Client: The site I want to bind mixes greasy and charged surface. Val88, Phe90, Leu91 and Met92 offer hydrophobic contact, but His87, Asp85, Lys102, Arg108 and Glu112 lie among or beside them. A binder has to bury side chains against the first group without stranding charges near the second. The target is an SCP2 domain-containing protein from an Acidimicrobiia bacterium, and the binder is a 65-residue minibinder.
Target sequence: MVRFLSPEWVAAATDALQSAGVTTDGGPPLVIQQVVEHPDGIRSTYRIRLDADGAEALGGFSGDATVVYRQSYEVASGIAGGELDAHVEFLMGRVVVSGDTKALVGHRAALERLSTALTGLREITDF
Starting binder sequence: MKRKLSAEDRRLIIDAFARGLSWIRTGSSSPREAFSAPAVLAFVKENDPERFEQLEALLRRLRAA

Computed backbone of the complex, before any changes:
């Protein structure tokens, strides 16, 4: 078991993405920044970088991420644990997306595979 | 919010999200807006008012829960 959003979880996320063969499928590179706001005001940050050759998860900020997702710990853990639907949380205003959002459209299939691989981590994740 | 969505409700939500993404991709007519819930809902309202009414009713119920 690894704690959600820990360095160990980020490493497990990289393994999951690589085992699933997640790539941009020939599209341009994409960096997705995740910002998770905890109830105590602390923020956990990690990002996913993907290109034609593969994907990896990295801890921390990148100032030049393609898009940024912002959400609370409750929302992030609910989505990762399968209790909440990400599309619902977006439409409810609980997941805020900024940056070059057109890049998301061009990578729709890759993003679905990415989401599936990361959701599979719930079996080994301690929330 | 802890309520479980029916399969039909989930499809309505996913379709709205997909329509919003398609709209952002083809946003050739106006200055670019950030991809946001209000923008997606406005697009659905303009292009499919009946579906918008269903979607808004669902979201109102989820907010009230």
């Amino acid at each position: 078991m690894v704690r959600f959003l820990s360095p160990e979880w980020v490493a497990a996320a990289t393994d999951a993405l690589q085992s699933a063969g997640v790539t941009t499928d020939g599209g341009p590179p994409l960096v997705i920044q995740q910002v998770v706001e905890h109830p105590d005001g602390i923020r956990s940050t990690y990002r996913i970088r993907l290109d034609a050759d593969g994907a990896e998860a990295l801890g921390g900020f990148s100032g030049d991420a393609t898009v940024v997702y912002r959400q609370s710990y409750e929302v992030a853990s609910g989505i990762a644990g399968g209790e909440l639907d990400a599309h619902v949380e977006f439409l409810m205003g609980r997941v805020v997306v900024s940056g070059d959002t057109k890049a998301l459209v061009g990578h729709r299939a890759a993003l679905e595979r990415l989401s599936t691989a990361l959701t599979g981590l719930r079996e080994i994740t301690d929330f | 919010m802890k309520r479980k969505l029916s399969a039909e409700d989930r499809r309505l939500i996913i379709d709205a999200f997909a329509r919003g993404l398609s709209w952002i991709r083809t946003g050739s007519s106006s200055p670019r807006e950030a991809f946001s819930a209000p923008a997606v809902l406005a697009f659905v309202k303009e292009n499919d008012p009946e579906r918008f009414e269903q979607l808004e009713a669902l979201l109102r119920r989820l907010r009230a829960a």

Consultant: One caution applies throughout: the structures and the binding outcomes are both computed, not measured, so every effect here is a prediction. In the starting model, the binder's Ile13, Ala37, Val40 and Leu59 all meet the target's Leu91. Phe17 and Phe35 reach Phe90, Leu5 and Leu62 cover Val88, and Arg10 forms a salt bridge with Asp85. Each design is compared with the running best, which at first is this starting binder.

Client: Determine whether predicted binding rises after Ser36Thr.

Consultant: No, it is predicted to stay about flat, so the running best is unchanged. Position 36 is in a loop, and its serine only grazes the target's Phe90. Threonine does the same. The substitution adds one methyl group at the margin of the interface, which probably gives it little to act on.

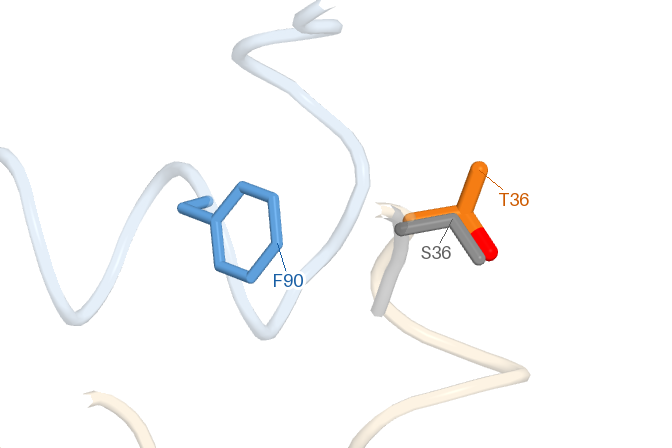
Close-up of Ser36Thr beside the target's Phe90, with the old side chain gray, the new one orange and the target residue blue. Here and below, any dashes link polar atoms that lie close in one sampled model; only those that persist from model to model count as bonds in the text.

Client: Say we engineer Ala18Gln into the first helix. Gain, loss, or no real change in predicted binding?

Consultant: No real change is predicted, and the running best stays as it is. Ala18 has only a marginal contact with the target's Arg108, and Gln18 has no more than that. Glutamine is longer and polar, but it carries no charge to pair with the arginine, which may be why the extra length counts for little.

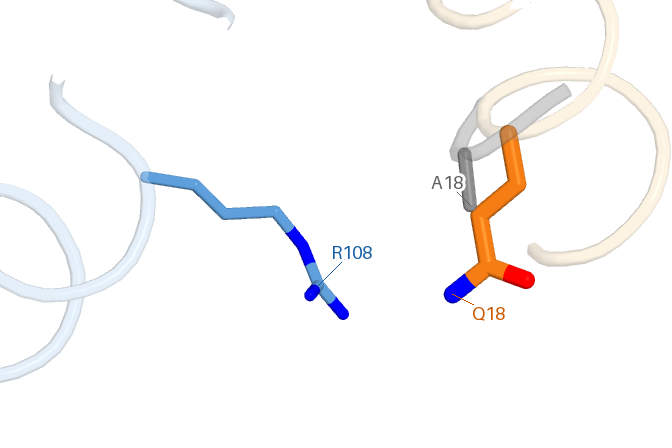
Close-up of Ala18Gln near the target's Arg108.

Client: Which direction does predicted binding move with Val40Lys, in the second helix?

Consultant: Sharply downward, so this substitution is not kept. Val40 rests against the target's Phe90 and Leu91, in the hydrophobic part of the site. With Lys40, the model no longer places the binder with confidence, so there are no new contacts worth reading. The likely reason is that a charged side chain is a poor replacement for a greasy one between two hydrophobic residues.

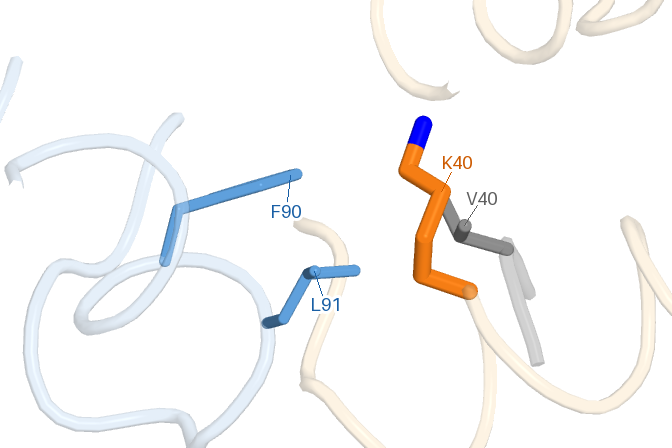
Close-up of Val40Lys at the target's Phe90 and Leu91.

Client: True or false: Lys2Arg, in the loop near the start of the chain, would cost the binder some of its predicted binding.

Consultant: False; binding is predicted to hold about level, though it doesn't improve, and the running best stands. Lys2 has no steady partner on the target. Arg2 settles against the target's Glu83, a sensible match of opposite charges. Even so, the new contact brings no predicted benefit, and the contacts don't explain why.

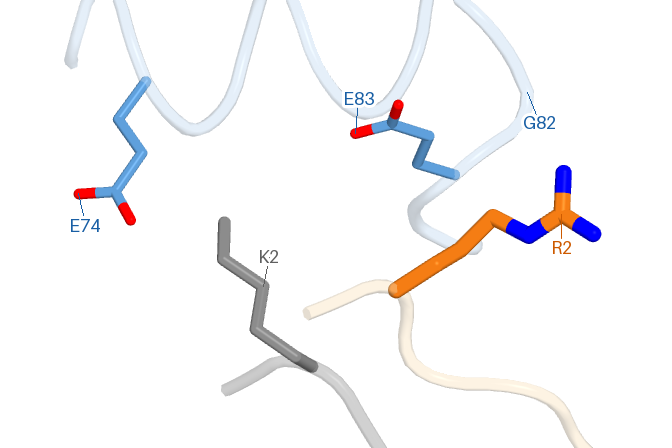
Close-up of Lys2Arg with the target's Glu74, Gly82 and Glu83.

Client: Back to position 18, this time with an aromatic ring. Determine whether predicted binding rises after Ala18Tyr.

Consultant: Yes, it is predicted to rise plainly, and Ala18Tyr is carried forward in the new running best. Where Ala18 had only an edge contact with the target's Arg108, Tyr18 lies against both Arg108 and Leu111. Elsewhere, the binder's Asp15 now forms a salt bridge with Arg108, Lys2 meets Glu83 and Leu21 touches Thr101, while Leu62 loses Met92. A plausible reading is that the broad ring covers surface that alanine leaves open, though the other shifts may contribute too.

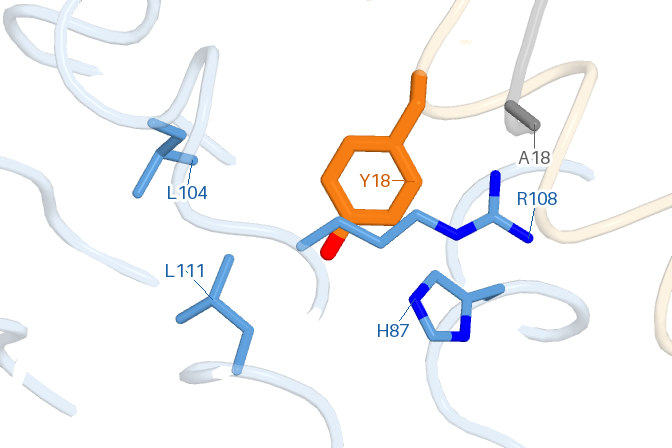
Close-up of Ala18Tyr with the target's His87, Leu104, Arg108 and Leu111.

Client: Say we engineer Arg32Asp into that binder, in the loop after the first helix. Gain, loss, or no real change in predicted binding?

Consultant: No real change is predicted, so arginine stays at 32 in the running best. Arg32 lies against the target's Gly99, and Asp32 has no steady contact at all. Leu21 picks up Val105 in the same model. Glycine has no side chain to offer a charged partner, so the lost contact was probably worth little.

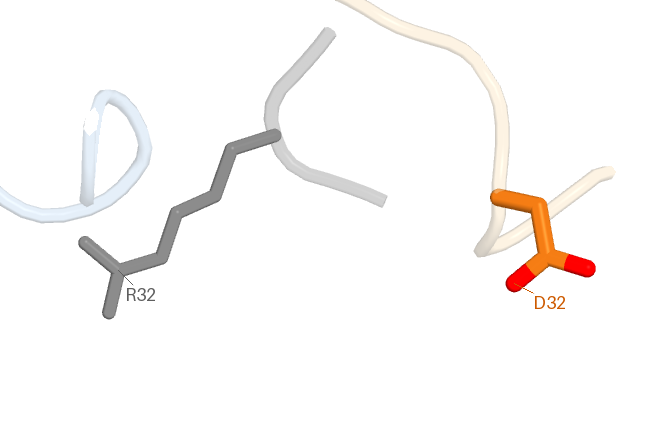
Close-up of Arg32Asp, with the old binder laid onto the new pose and no target residue close enough to be drawn.

Client: Which direction does predicted binding move with Leu21Tyr, in the first helix?

Consultant: Downward, a plain loss, and leucine is retained. Leu21 sits against the target's Thr101 and Leu104. Tyr21 keeps both and adds Val105, so the local contacts alone look favorable. Elsewhere, though, Asp15 gives up its salt bridge with Arg108, and Tyr18 lets go of Leu111. The bulkier ring may disturb its neighbors on the helix, and that could outweigh what it gains locally.

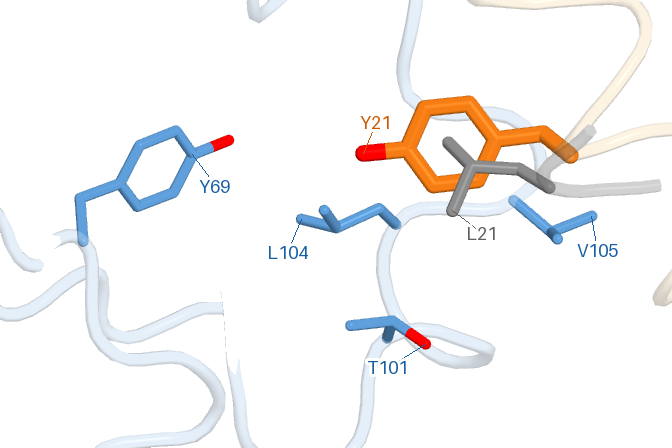
Close-up of Leu21Tyr with the target's Tyr69, Thr101, Leu104 and Val105.

Client: True or false: Ile13Ala, which trims a large hydrophobic side chain in the first helix, would cost the binder some of its predicted binding.

Consultant: False; binding is predicted to improve by a large margin, and Ile13Ala joins Ala18Tyr in the new running best. Ile13 touches the target's His87, Val88 and Leu91, while Ala13 keeps only the first two. In exchange, the binder's Leu41 now reaches Leu91 and Leu62 regains Met92, although Leu62 leaves Val88, Lys2 leaves Glu83 and Arg10 loses its salt bridge with Asp85. The smaller side chain may make room for the helices to settle closer around Leu91, but that is an inference.

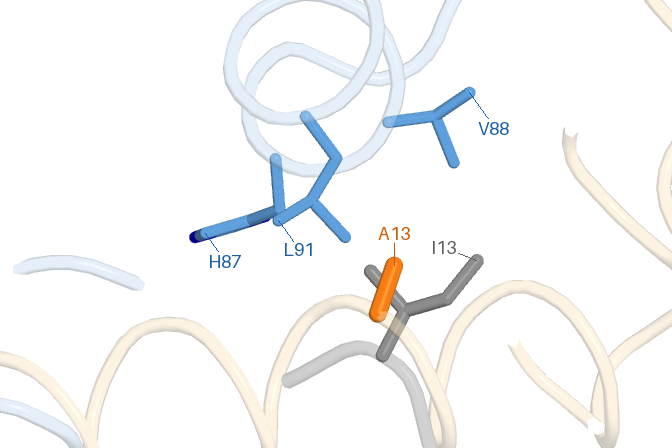
Close-up of Ile13Ala with the target's His87, Val88 and Leu91.

Client: Leu41 now meets Leu91 from the second helix. Determine whether predicted binding rises after Leu41Lys.

Consultant: No, it is predicted to fall, and leucine stays. Leu41 makes a hydrophobic contact with the target's Leu91. Lys41 instead has its side chain hydrogen-bonded to the backbone of Leu91. Arg10 recovers its salt bridge with Asp85, but Leu59 loses Met92. Those polar gains apparently don't repay the loss of greasy contact.

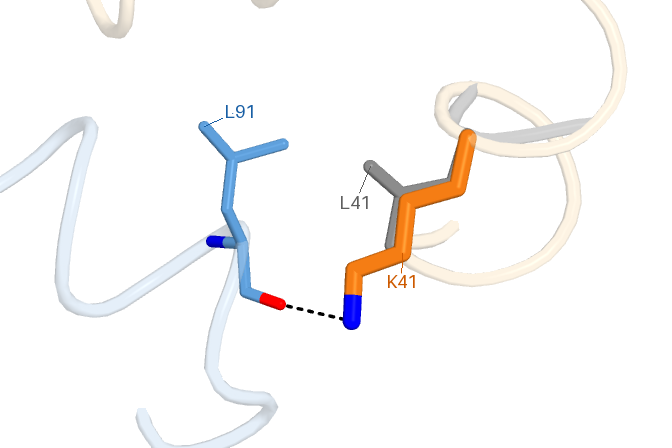
Close-up of Leu41Lys at the target's Leu91.

Client: Say we engineer Trp23Glu into the first helix. Gain, loss, or no real change in predicted binding?

Consultant: No real change is predicted, and the running best keeps its tryptophan. Trp23 has no steady contact with the target, large as it is, and Glu23 merely brushes Lys102. Around it, the backbones of Leu21 and Ile24 gain hydrogen bonds to Lys102, while Arg25 loses its contact there. These changes may roughly cancel.

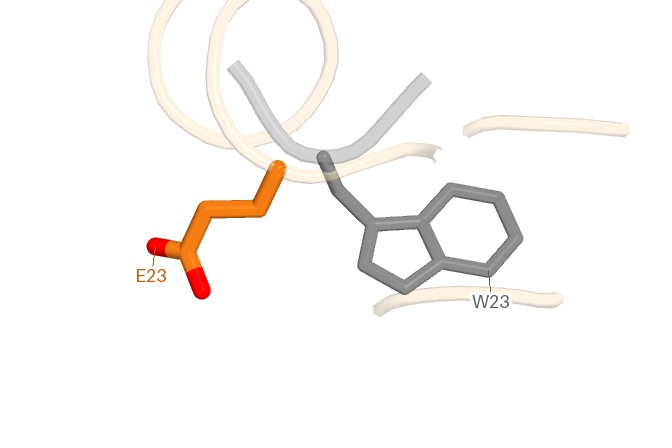
Close-up of Trp23Glu, with no target residue close enough to be drawn.

Client: Which direction does predicted binding move with Ile14Glu, also in the first helix?

Consultant: Nowhere much; it is predicted to stay about flat, and isoleucine remains. Ile14 leans on the target's His87. Glu14 keeps that contact and adds a salt bridge with Arg108, but it also sits close to Glu112, which carries the same negative charge. Arg10 regains its salt bridge with Asp85 as well. Attraction to Arg108 and repulsion from Glu112 may offset each other.

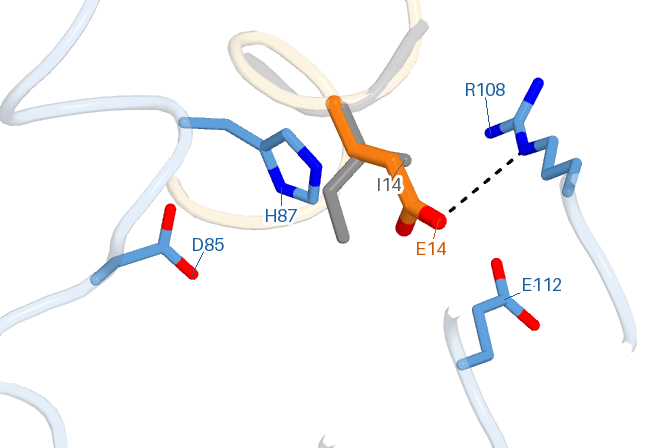
Close-up of Ile14Glu with the target's Asp85, His87, Arg108 and Glu112.

Client: True or false: Glu33Asp, in the loop between the first two helices, would cost the binder some of its predicted binding.

Consultant: False; binding is predicted to be retained at about the same level, with no gain to carry forward. Neither Glu33 nor Asp33 has a steady contact with the target. The substitution keeps the negative charge and shortens the side chain, at a place where the target isn't within steady reach.

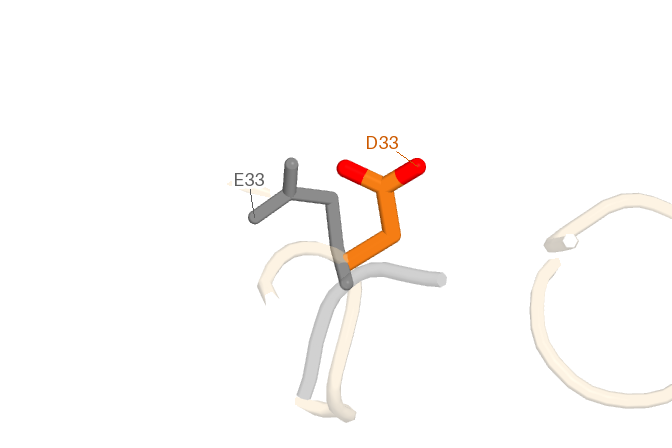
Close-up of Glu33Asp, with no target residue close enough to be drawn.

Client: Ala37 is a small residue facing Leu91 from the second helix. Determine whether predicted binding rises after Ala37Leu.

Consultant: No, it is predicted to fall a long way, and alanine stays. Both Ala37 and Leu37 contact the target's Leu91, so the contact itself survives. Arg10 regains Asp85 and Leu62 regains Val88, but Leu41 loses Leu91 and Leu59 loses Met92. Leucine is equally hydrophobic in character but much larger, so crowding is the likeliest explanation.

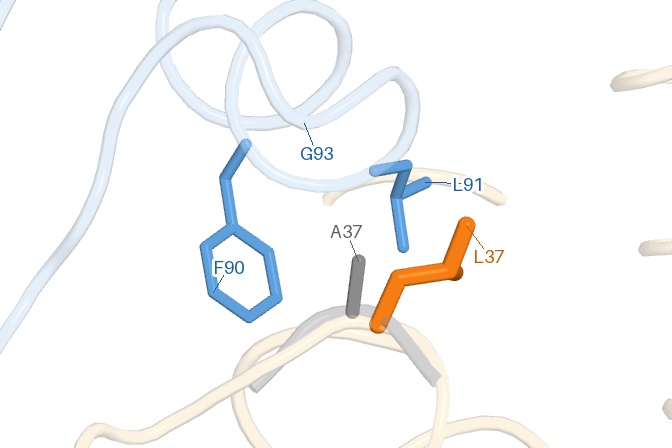
Close-up of Ala37Leu with the target's Phe90, Leu91 and Gly93.

Client: Say we engineer the smaller step, Ala37Val, instead. Gain, loss, or no real change in predicted binding?

Consultant: Loss, and again a large one in the prediction, so the running best still has Ala37. Val37 keeps the target's Leu91 and even adds Phe90, while Met1 gains Leu84. Yet Leu41 loses Leu91, as it does with leucine at 37. Even modest extra bulk seems to be too much here.

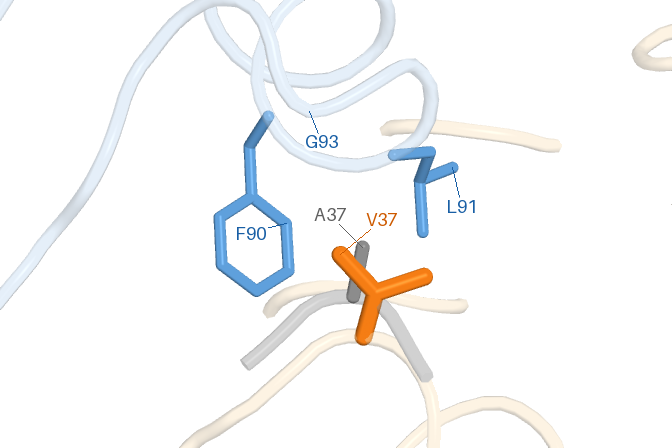
Close-up of Ala37Val with the target's Phe90, Leu91 and Gly93.

Client: Which direction does predicted binding move with Ser29Pro, in the loop after the first helix?

Consultant: Nowhere much; it is predicted to stay about flat, and serine is kept. Neither Ser29 nor Pro29 has a steady contact with the target. Proline makes a backbone more rigid, but no benefit from that shows up in the prediction.

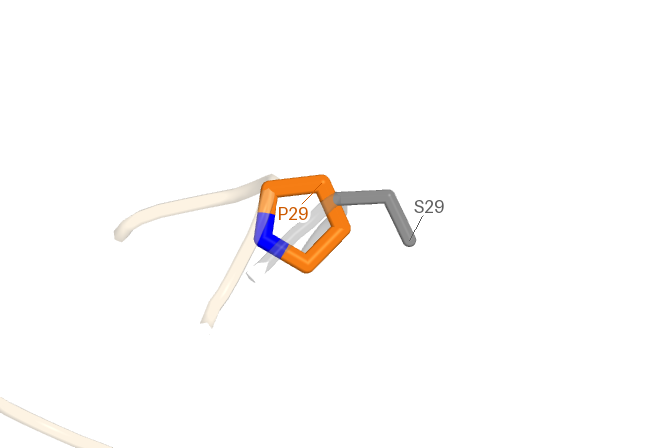
Close-up of Ser29Pro, with no target residue close enough to be drawn.

Client: True or false: Ser22Asp, in the first helix, would cost the binder some of its predicted binding.

Consultant: False; binding is predicted to be about the same, and the running best is unchanged. Ser22 has a slight contact with the target's Val105, and so does Asp22. Valine offers a charge nothing to pair with, and the contact is probably too small for the difference to matter.

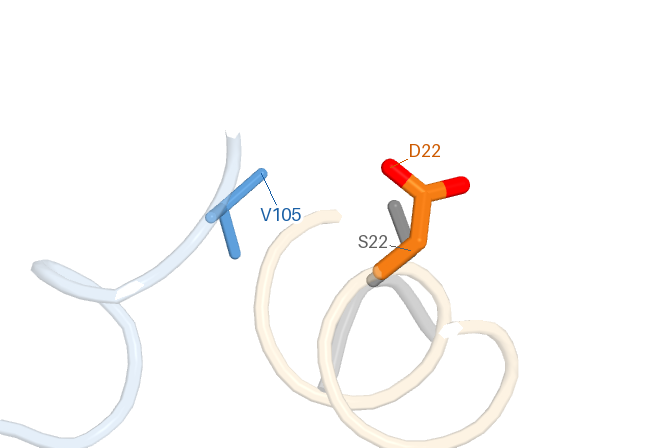
Close-up of Ser22Asp near the target's Val105.

Client: Which design is the best overall, and what does it look like?

Consultant: The best is the starting binder with Ile13Ala/Ala18Tyr, predicted to bind far better than the start.
Final binder sequence: MKRKLSAEDRRLAIDAFYRGLSWIRTGSSSPREAFSAPAVLAFVKENDPERFEQLEALLRRLRAA

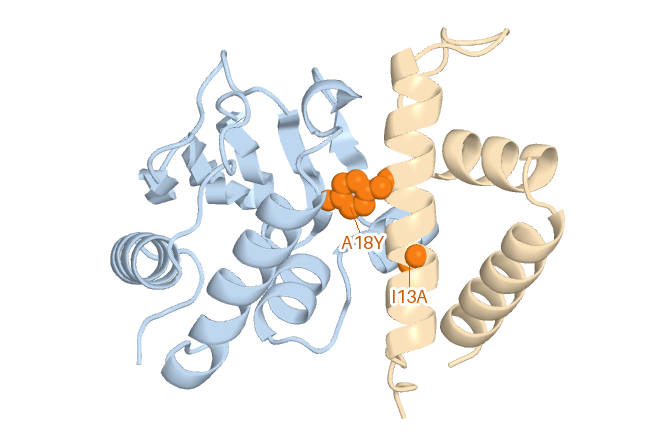
The whole final complex, with the target pale blue, the binder pale orange and the side chains that differ from the start shown as orange spheres.

Client: What does this target want from a binder?

Consultant: The predictions favor a hydrophobic core around Phe90, Leu91 and Met92 in which size matters as much as greasiness. Positions 40 and 41 call for hydrophobic side chains, since lysine is predicted to hurt at both. Position 37 needs to stay small: valine and leucine are both predicted to be much worse than alanine. Position 13 also favors alanine over isoleucine.

Along the first helix, tyrosine suits position 18, beside Arg108 and Leu111, where glutamine is no better than alanine. Leucine is preferred to tyrosine at 21, at least with Tyr18 present. Position 14 accepts isoleucine or glutamate about equally. Asp15 pairs with Arg108 in the final model, but it was never varied, so its importance is untested. The same goes for Leu5, Phe17, Phe35, Leu59 and Leu62, which supply much of the remaining hydrophobic contact.

The single substitutions tried at 2, 22, 23, 29, 32, 33 and 36 make little predicted difference, so those positions look like poor places to seek a predicted gain. What to avoid is a charge buried against Phe90 and Leu91, added bulk at 37, and the assumption that one more contact means a better predicted outcome.